The binder covers a patch of an acyl-CoA thioesterase from a Paracoccaceae bacterium where a β-strand lies near a short stretch of helix. The strand offers backbone hydrogen bonds, and the surface around it mixes hydrophobic and polar side chains. Every structure and outcome here is a computed prediction, and none has been tested by experiment.

Target sequence: MSWRTQRRAEFQHCDAHGIVFFPRYLEMVDTVIEQYFRDHVGYDFHKMHVEDHRGVPTALLNIEFHAPSYLEDLLDFDLSVERAGKASVTIRIVISSGDETRVSLTTTRVQADMTSRRSTPWHDHVREKLNAT

Starting binder, a 76-residue minibinder: MKRVLRIVKSVLKLIGDDDIDLVEEKDDNRMVFETKDKKIIVAIYFKKDDKRRLIIEVFNKDGNLVMRMRLKFRRQ

The two are predicted to dock like this:
């Protein structure tokens, strides 16, 4: 049901004490969502942005930082879809290492036409995949 | 507030393109930022006594809310 991937906390993500600096989680989340669209949904960002002239801007983010992550930690990203509307998706991600939850979040993304700057419906096959997650 | 300012700038850099300037600081709990192209961005804390919670709201040039983030940091 959920989709999972793993990323390592690298030196570039950390402050001088070897602790992941919180904006780096936001960058990692953006990458994980991009990977999800490419690898699970089948709607990679080249098709979306370059060919279809669309994007998936963030409308809402609720994020909670539960515990620090450290340099070299293996971070498990567990991604699920809470709901998919005609032109939006609300994604939940839980980031953990071992059995410890480090960060939890929900984010709402909107499929947007880059030309008009308005929301536009997902392609049917995309929405079907979003609903199956 | 120097730490909060770094946080907001880091987040806004991920959202926006370019330099933002602090335009107005109402108090320890509210800051207003504006981009060079005159977009208006507002950063708002939840409460004076709960600095673990941060709200960031981004508005376009027409005054419409474009994005809201709510961040909750762990307790010390």
């Amino acid at each position: 049901m959920s989709w999972r991937t793993q990323r390592r906390a690298e030196f570039q993500h950390c402050d001088a004490h070897g602790i992941v600096f919180f904006p780096r989680y936001l960058e990692m989340v953006d990458t994980v969502i991009e990977q999800y669209f490419r690898d699970h949904v089948g709607y990679d960002f080249h098709k979306m942005h370059v060919e279809d002239h669309r994007g998936v801007p963030t409308a809402l983010l609720n994020i909670e930082f539960h515990a620090p992550s450290y340099l070299e930690d293996l971070l498990d990203f567990d991604l699920s879809v809470e709901r998919a509307g005609k032109a939006s998706v609300t994604i939940r991600i839980v980031i953990s290492s071992g059995d410890e939850t480090r960060v939890s979040l929900t984010t709402t993304r909107v499929q947007a036409d880059m030309t008009s700057r308005r929301s536009t419906p997902w392609h049917d096959h995309v929405r079907e995949k979003l609903n199956a997650t | 507030m120097k730490r909060v300012l770094r946080i907001v700038k880091s987040v806004l850099k991920l959202i926006g393109d370019d330099d933002i300037d602090l335009v107005e600081e109402k108090d320890d709990n509210r800051m207003v930022f504006e981009t060079k192209d005159k977009k208006i961005i507002v950063a708002i804390y939840f409460k004076k006594d709960d600095k673990r919670r941060l709200i960031i709201e981004v508005f376009n040039k027409d005054g419409n809310l474009v994005m809201r983030m709510r961040l909750k940091f762990r307790r010390q």

The binder's fifth strand pairs with target residues Ala59 to Phe65, while its first helix rests against target Phe22, Pro23, Leu26 and Glu27. Each design makes one substitution in the template, the best binder so far, and is compared with it.

Which way does p.Leu14Glu, in the binder's first helix, move binding?

Prediction: Neither way, so the template stays. Leu14 leans on target Leu26 and Glu27, whereas the glutamate keeps no steady contact. Losing these contacts costs little, which suggests they are peripheral.

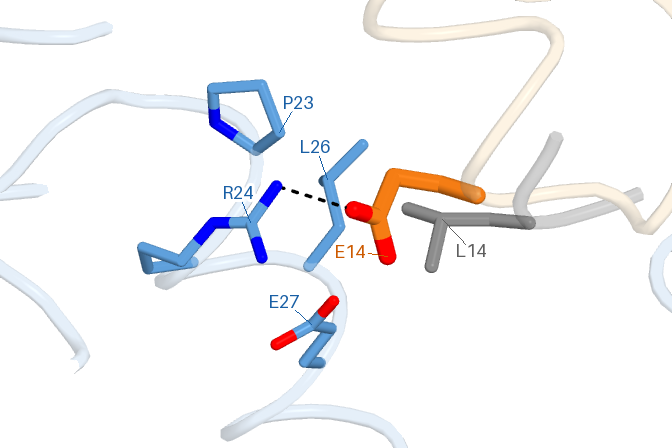
The p.Leu14Glu site with target Pro23, Arg24, Leu26 and Glu27; in the close-ups, the old side chain is gray, the new one orange and the target's residues blue. These views use one predicted model apiece and draw its polar contacts as dashes; only those that persist from model to model count as bonds in the text.

Is binding stronger or weaker with p.Met69Gln, in the binder's pairing strand?

Prediction: Much weaker. Met69 lies against target Leu61, and with glutamine the binder can no longer be placed reliably. The side chains are similar in length, so the likely problem is a polar amide in a hydrophobic spot.

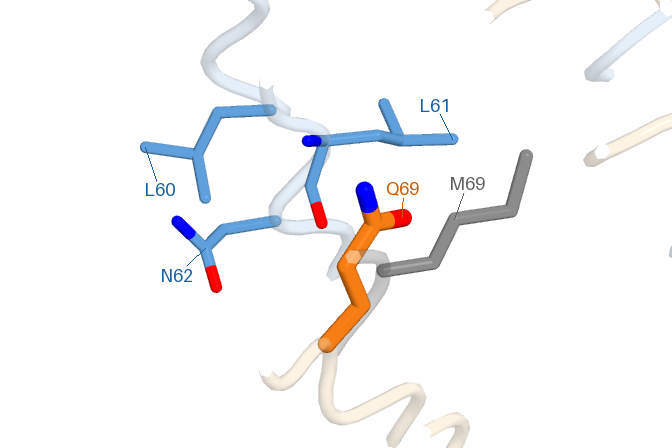
The p.Met69Gln site with target Leu60, Leu61 and Asn62.

Does p.Leu71Pro, further along that strand, compromise binding?

Prediction: Yes, severely. Leu71 nestles among target Phe22, Ile63 and Phe65, while the proline variant has no dependable placement. Proline lacks a backbone NH and fits β-strands poorly, so it probably distorts the pairing strand.

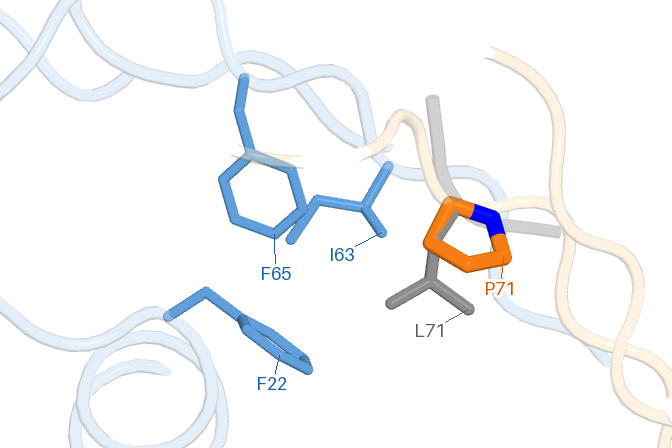
The p.Leu71Pro variant laid onto the template's pose, with target Phe22, Ile63 and Phe65.

In which direction does p.Met69Arg take binding?

Prediction: Sharply downward. The methionine's contact with target Leu61 again gives way to an uncertain binding mode. With both an amide and a charge faring badly, this position appears to need a nonpolar side chain.

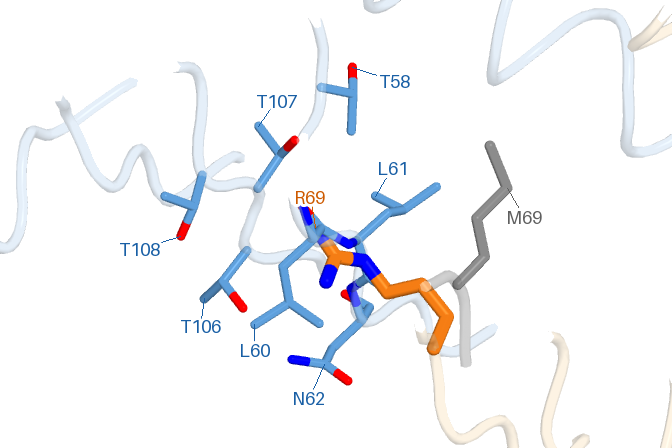
The p.Met69Arg variant laid onto the template's pose, with target Thr58, Leu60, Leu61, Asn62 and Thr106 to Thr108.

Stronger or weaker: which word fits p.Arg74Lys, in the loop after the pairing strand?

Prediction: Neither; binding is about equal. Lysine gives up the arginine's contacts with target His66 and Pro68 but keeps the backbone hydrogen bond to Phe65, a bond that needs no particular side chain.

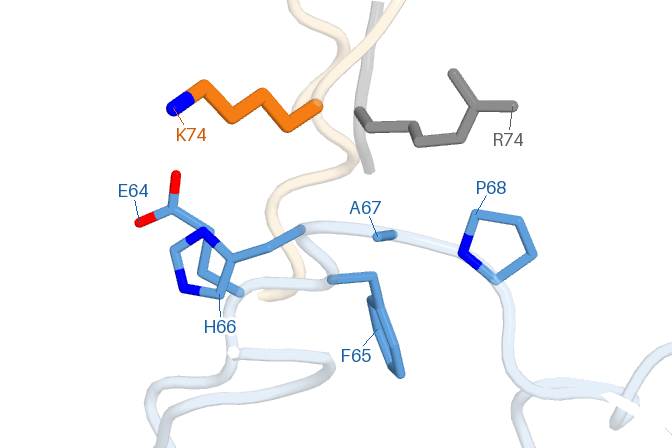
The p.Arg74Lys site with target Glu64, Phe65, His66, Ala67 and Pro68.

Does the bulkier p.Arg74Trp compromise binding?

Prediction: No, it roughly matches the template. Tryptophan retains the backbone bond and spreads across target Phe65, His66, Ala67 and Pro68. Neither shrinking nor enlarging the contact here makes much difference, so the template keeps its arginine.

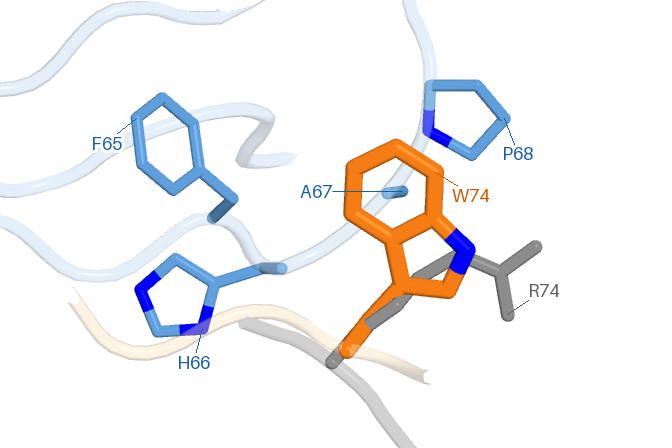
The p.Arg74Trp site with target Phe65, His66, Ala67 and Pro68.

Does binding move up or down with p.Leu71Val?

Prediction: Down. Valine still meets target Phe22, Ile63 and Phe65. Elsewhere, binder Met69 reaches target Leu26, and binder Arg74 leaves Pro68 for a salt bridge with Glu64. The contacts do not readily explain the loss, though a shorter, β-branched side chain may fit less snugly.

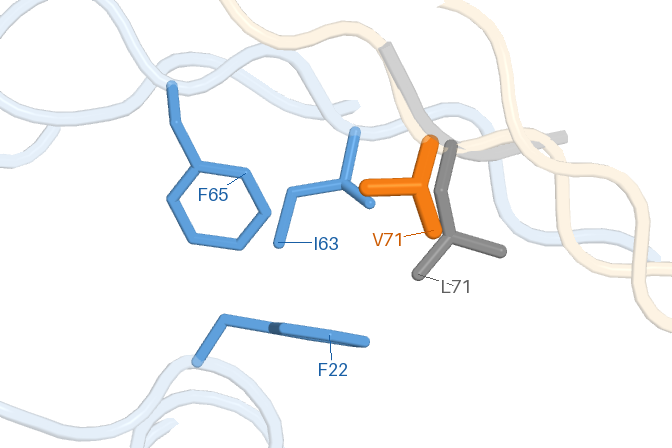
The p.Leu71Val site with target Phe22, Ile63 and Phe65.

Is binding stronger or weaker with p.Leu71Ile?

Prediction: Weaker. Isoleucine touches the same target residues as leucine, while the salt bridge to target Glu64 passes from binder Lys72 to Arg74, which again leaves Pro68. Since isoleucine matches leucine in size, the branching next to the backbone that it shares with valine is the more plausible culprit.

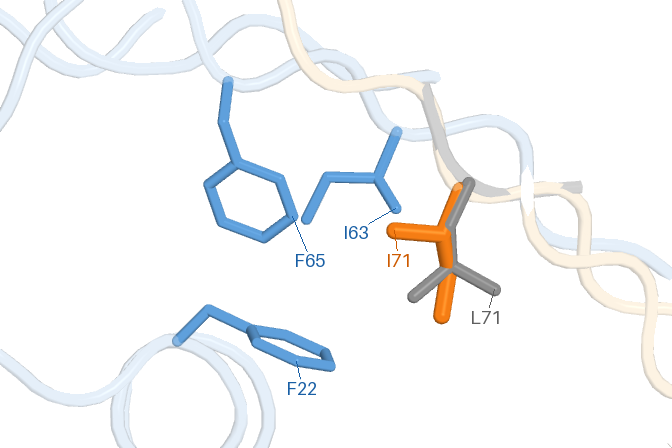
The p.Leu71Ile site with target Phe22, Ile63 and Phe65.

Does p.Met67Ile, earlier in the pairing strand, compromise binding?

Prediction: Yes, badly. Met67 rests on target Thr58 and Ala59, but isoleucine ends up beside Leu61 as the binder shifts. The strands pair in a new register: binder Val66 now hydrogen-bonds to target Leu61, and binder Arg68 loses Ala59 and gains Ile63. Methionine's flexible, unbranched chain may help hold the original alignment.

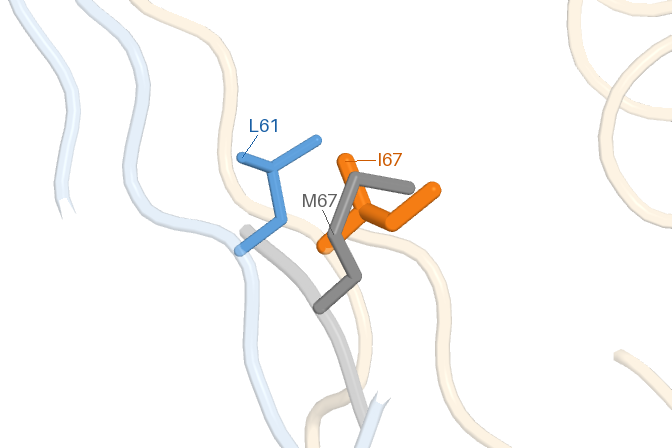
The p.Met67Ile site with target Leu61, the old binder laid onto the new pose.

Which way does binding go with p.Val11Gly, in the first helix?

Prediction: Far downward. Val11 touches target Phe22, and glycine makes no lasting contact. Binder Ser10 also loses Pro23, and binder Leu14 loses Leu26 and Glu27. Glycine removes a hydrophobic side chain and tends to destabilize helices, and either effect could loosen this part of the interface.

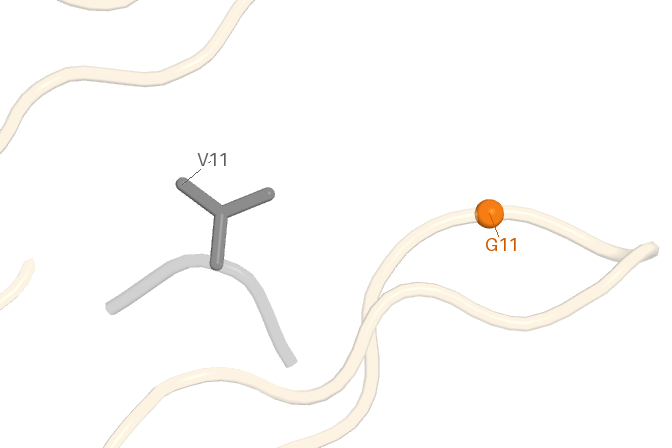
The p.Val11Gly site, with the old binder laid onto the new pose and no target residue near enough to draw.

Does p.Leu71Gln make binding stronger or weaker?

Prediction: Neither; it is about equal, and the template stays. Glutamine leaves the leucine's hydrophobic cluster and only grazes target Phe65. The binder slides, bringing its Leu65 against target Leu60 and its Val66 and Met67 to Leu61. This different arrangement may compensate, so the result does not show that glutamine suits the original site.

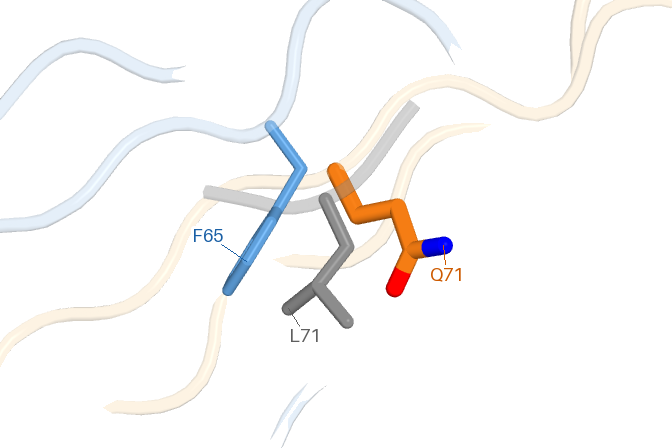
The p.Leu71Gln site with target Phe65, the old binder laid onto the new pose.

Does p.Arg68Asn, in the pairing strand, compromise binding?

Prediction: No, it holds about level. Like arginine, asparagine touches target Leu60 and keeps the backbone bonds to Ala59 and Leu61, although binder Arg70 loses its hydrogen bond to Asn62. A positive charge seems unnecessary at position 68.

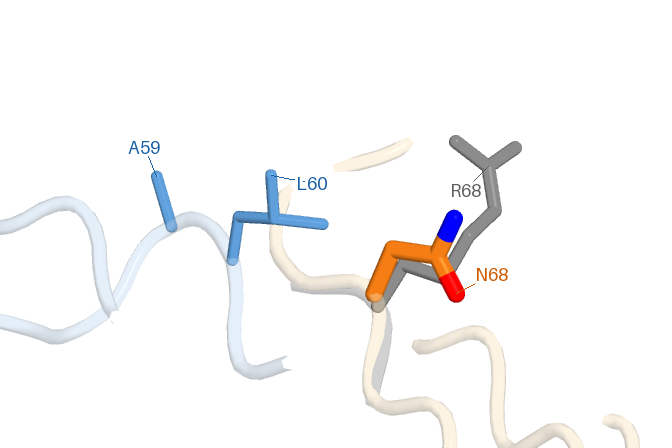
The p.Arg68Asn site with target Ala59 and Leu60.

In which direction does p.Ser10Ile, in the first helix, move binding?

Prediction: Upward, and this design becomes the template. Serine and isoleucine both contact target Pro23, so the partner is unchanged. The gain plausibly comes from covering proline's nonpolar ring with a larger hydrocarbon side chain instead of a small hydroxyl.

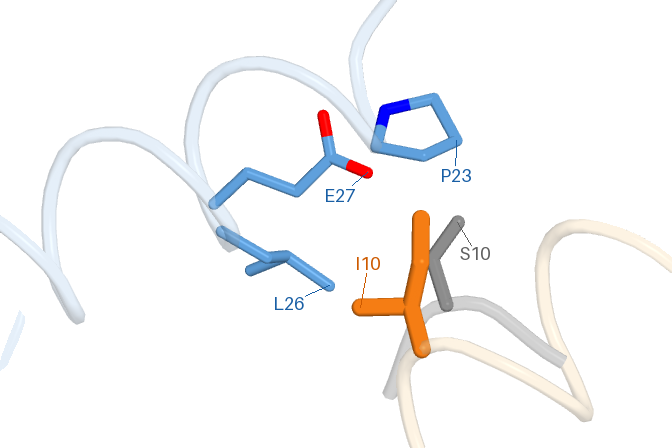
The p.Ser10Ile site with target Pro23, Leu26 and Glu27, the old binder laid onto the new pose.

With Ile10 in place, is binding stronger or weaker after p.Val66Phe, in the pairing strand?

Prediction: About equal. Valine only brushes target Thr58 and Ala59, and the larger phenylalanine does no more. Added hydrophobic bulk seems to offer little at the fringe of the interface.

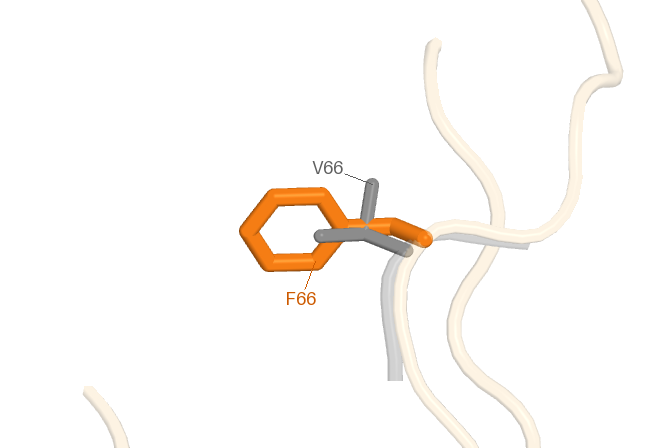
The p.Val66Phe site, with no target residue near enough to draw.

Does p.Arg3Leu, near the start of the first helix, compromise binding?

Prediction: No, it is on a par with the template. Neither side chain stays in touch with the target, so the leucine has no evident surface to cover.

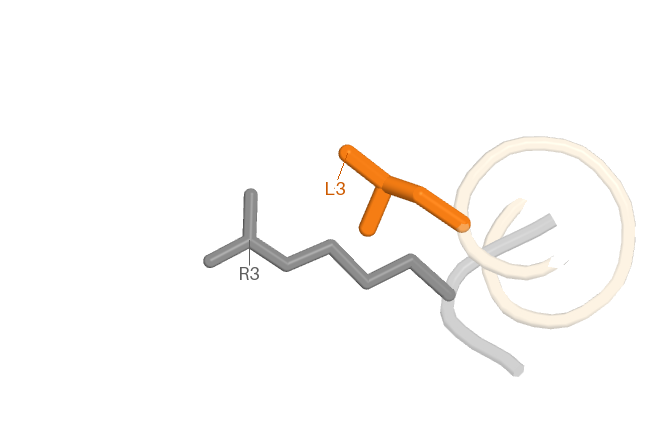
The p.Arg3Leu site, with the old binder laid onto the new pose and no target residue near enough to draw.

Which way does p.Arg6Trp, a turn further along the helix, shift binding?

Prediction: Neither way, and it is not carried forward. Arg6 has no steady target contact, whereas tryptophan reaches Phe21, Pro23 and Arg24. The backbone of binder Ile15 and Gly16 also gains hydrogen bonds to target Arg117. Why these additions bring no benefit is unclear.

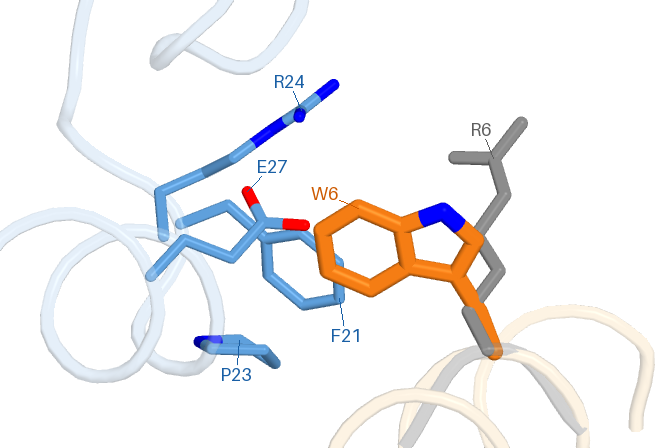
The p.Arg6Trp site with target Phe21, Pro23, Arg24 and Glu27.

Stronger or weaker: which describes binding with p.Arg68Leu?

Prediction: Stronger, and this design becomes the template, carrying Ile10 with it. In the preceding template, Arg68 makes backbone bonds to target Ala59 and Leu61 but no longer rests against Leu60. Leucine keeps those bonds and contacts Leu60. Polar asparagine touched Leu60 without benefit, so the gain probably reflects a hydrophobic match between the leucines.

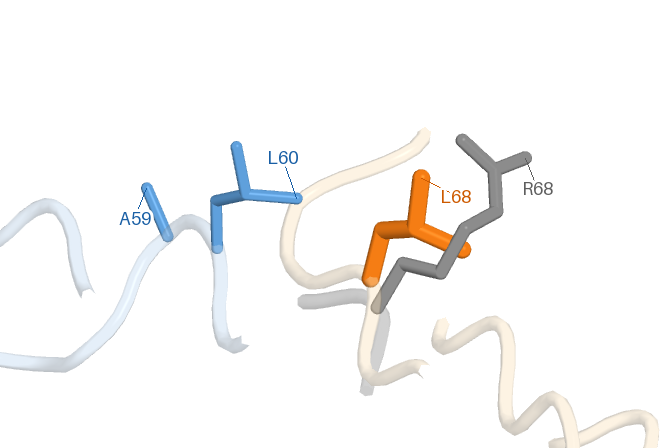
The p.Arg68Leu site with target Ala59 and Leu60.

Does p.Leu14Met compromise binding?

Prediction: No, it is much the same, and leucine stays. Both side chains lie against target Pro23, Leu26 and Glu27. Together with the earlier glutamate, this points to a tolerant position.

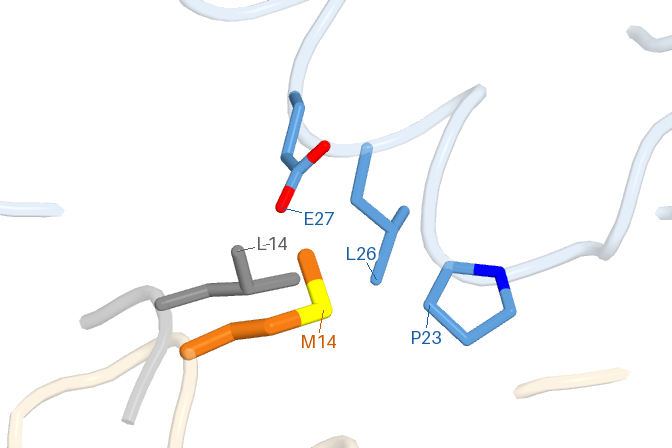
The p.Leu14Met site with target Pro23, Leu26 and Glu27.

Does p.Arg70Tyr, in the pairing strand, send binding up or down?

Prediction: There is no clear change, and arginine stays. Tyrosine preserves the backbone bonds to target Leu61 and Ile63 and still lies against Asn62, but drops the arginine's hydrogen bond to it. That bond appears dispensable.

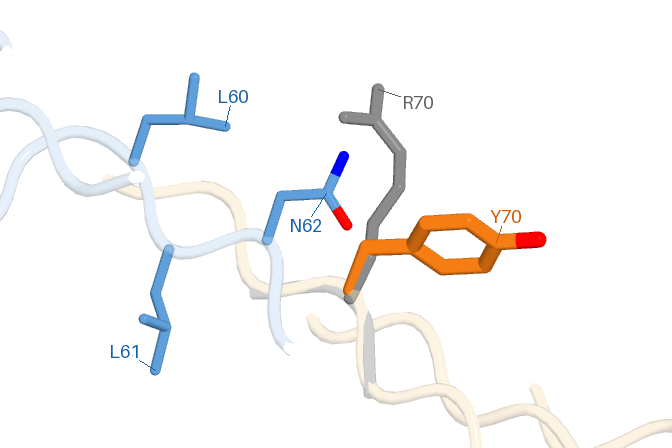
The p.Arg70Tyr site with target Leu60, Leu61 and Asn62.

The best design overall combines p.Ser10Ile and p.Arg68Leu. It is predicted to bind better than the starting binder, with a confidently modelled interface.

Final binder: MKRVLRIVKIVLKLIGDDDIDLVEEKDDNRMVFETKDKKIIVAIYFKKDDKRRLIIEVFNKDGNLVMLMRLKFRRQ

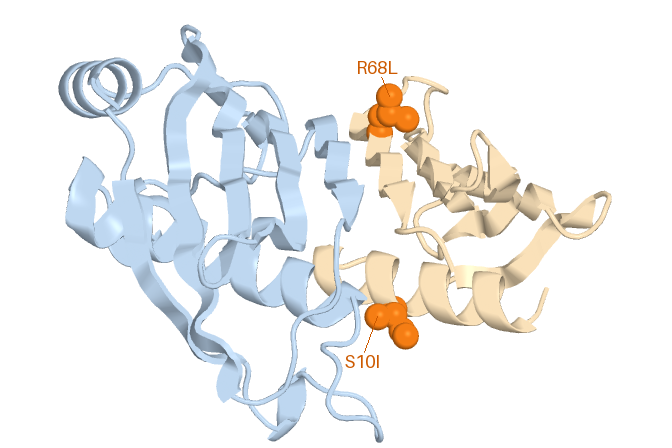
The whole final complex, with the target pale blue, the binder pale orange and the side chains that differ from the start shown as orange spheres.

For this target, the predictions favor a binder strand whose residues 68, 70, 72 and 74 make backbone hydrogen bonds along target Ala59 to Phe65, supported by well-fitted nonpolar side chains. These are methionine at 67 beside target Thr58, leucine at 68 against Leu60, methionine at 69 against Leu61, and leucine at 71 among Phe22, Ile63 and Phe65. In the final model, binder Phe73 also meets Phe22 and Phe65, and binder Lys51 and Lys72 form salt bridges with target Glu64, though no substitution probes these positions.

On the binder's helix, the predictions favor isoleucine at 10, which covers target Phe21 and Pro23 in the final model, and valine at 11, which joins the untested Ile7 against Phe22. Binder positions 3, 6, 14, 66, 70 and 74 accept the substitutions tried with little predicted change, even when these add contacts.

The predictions argue against polar or charged side chains at binder position 69, proline or β-branched residues at 71, isoleucine at 67 and glycine at 11. Above all, they favor keeping the strand pairing intact and matching hydrophobic side chains, in shape as well as chemistry, to the target's nonpolar surface.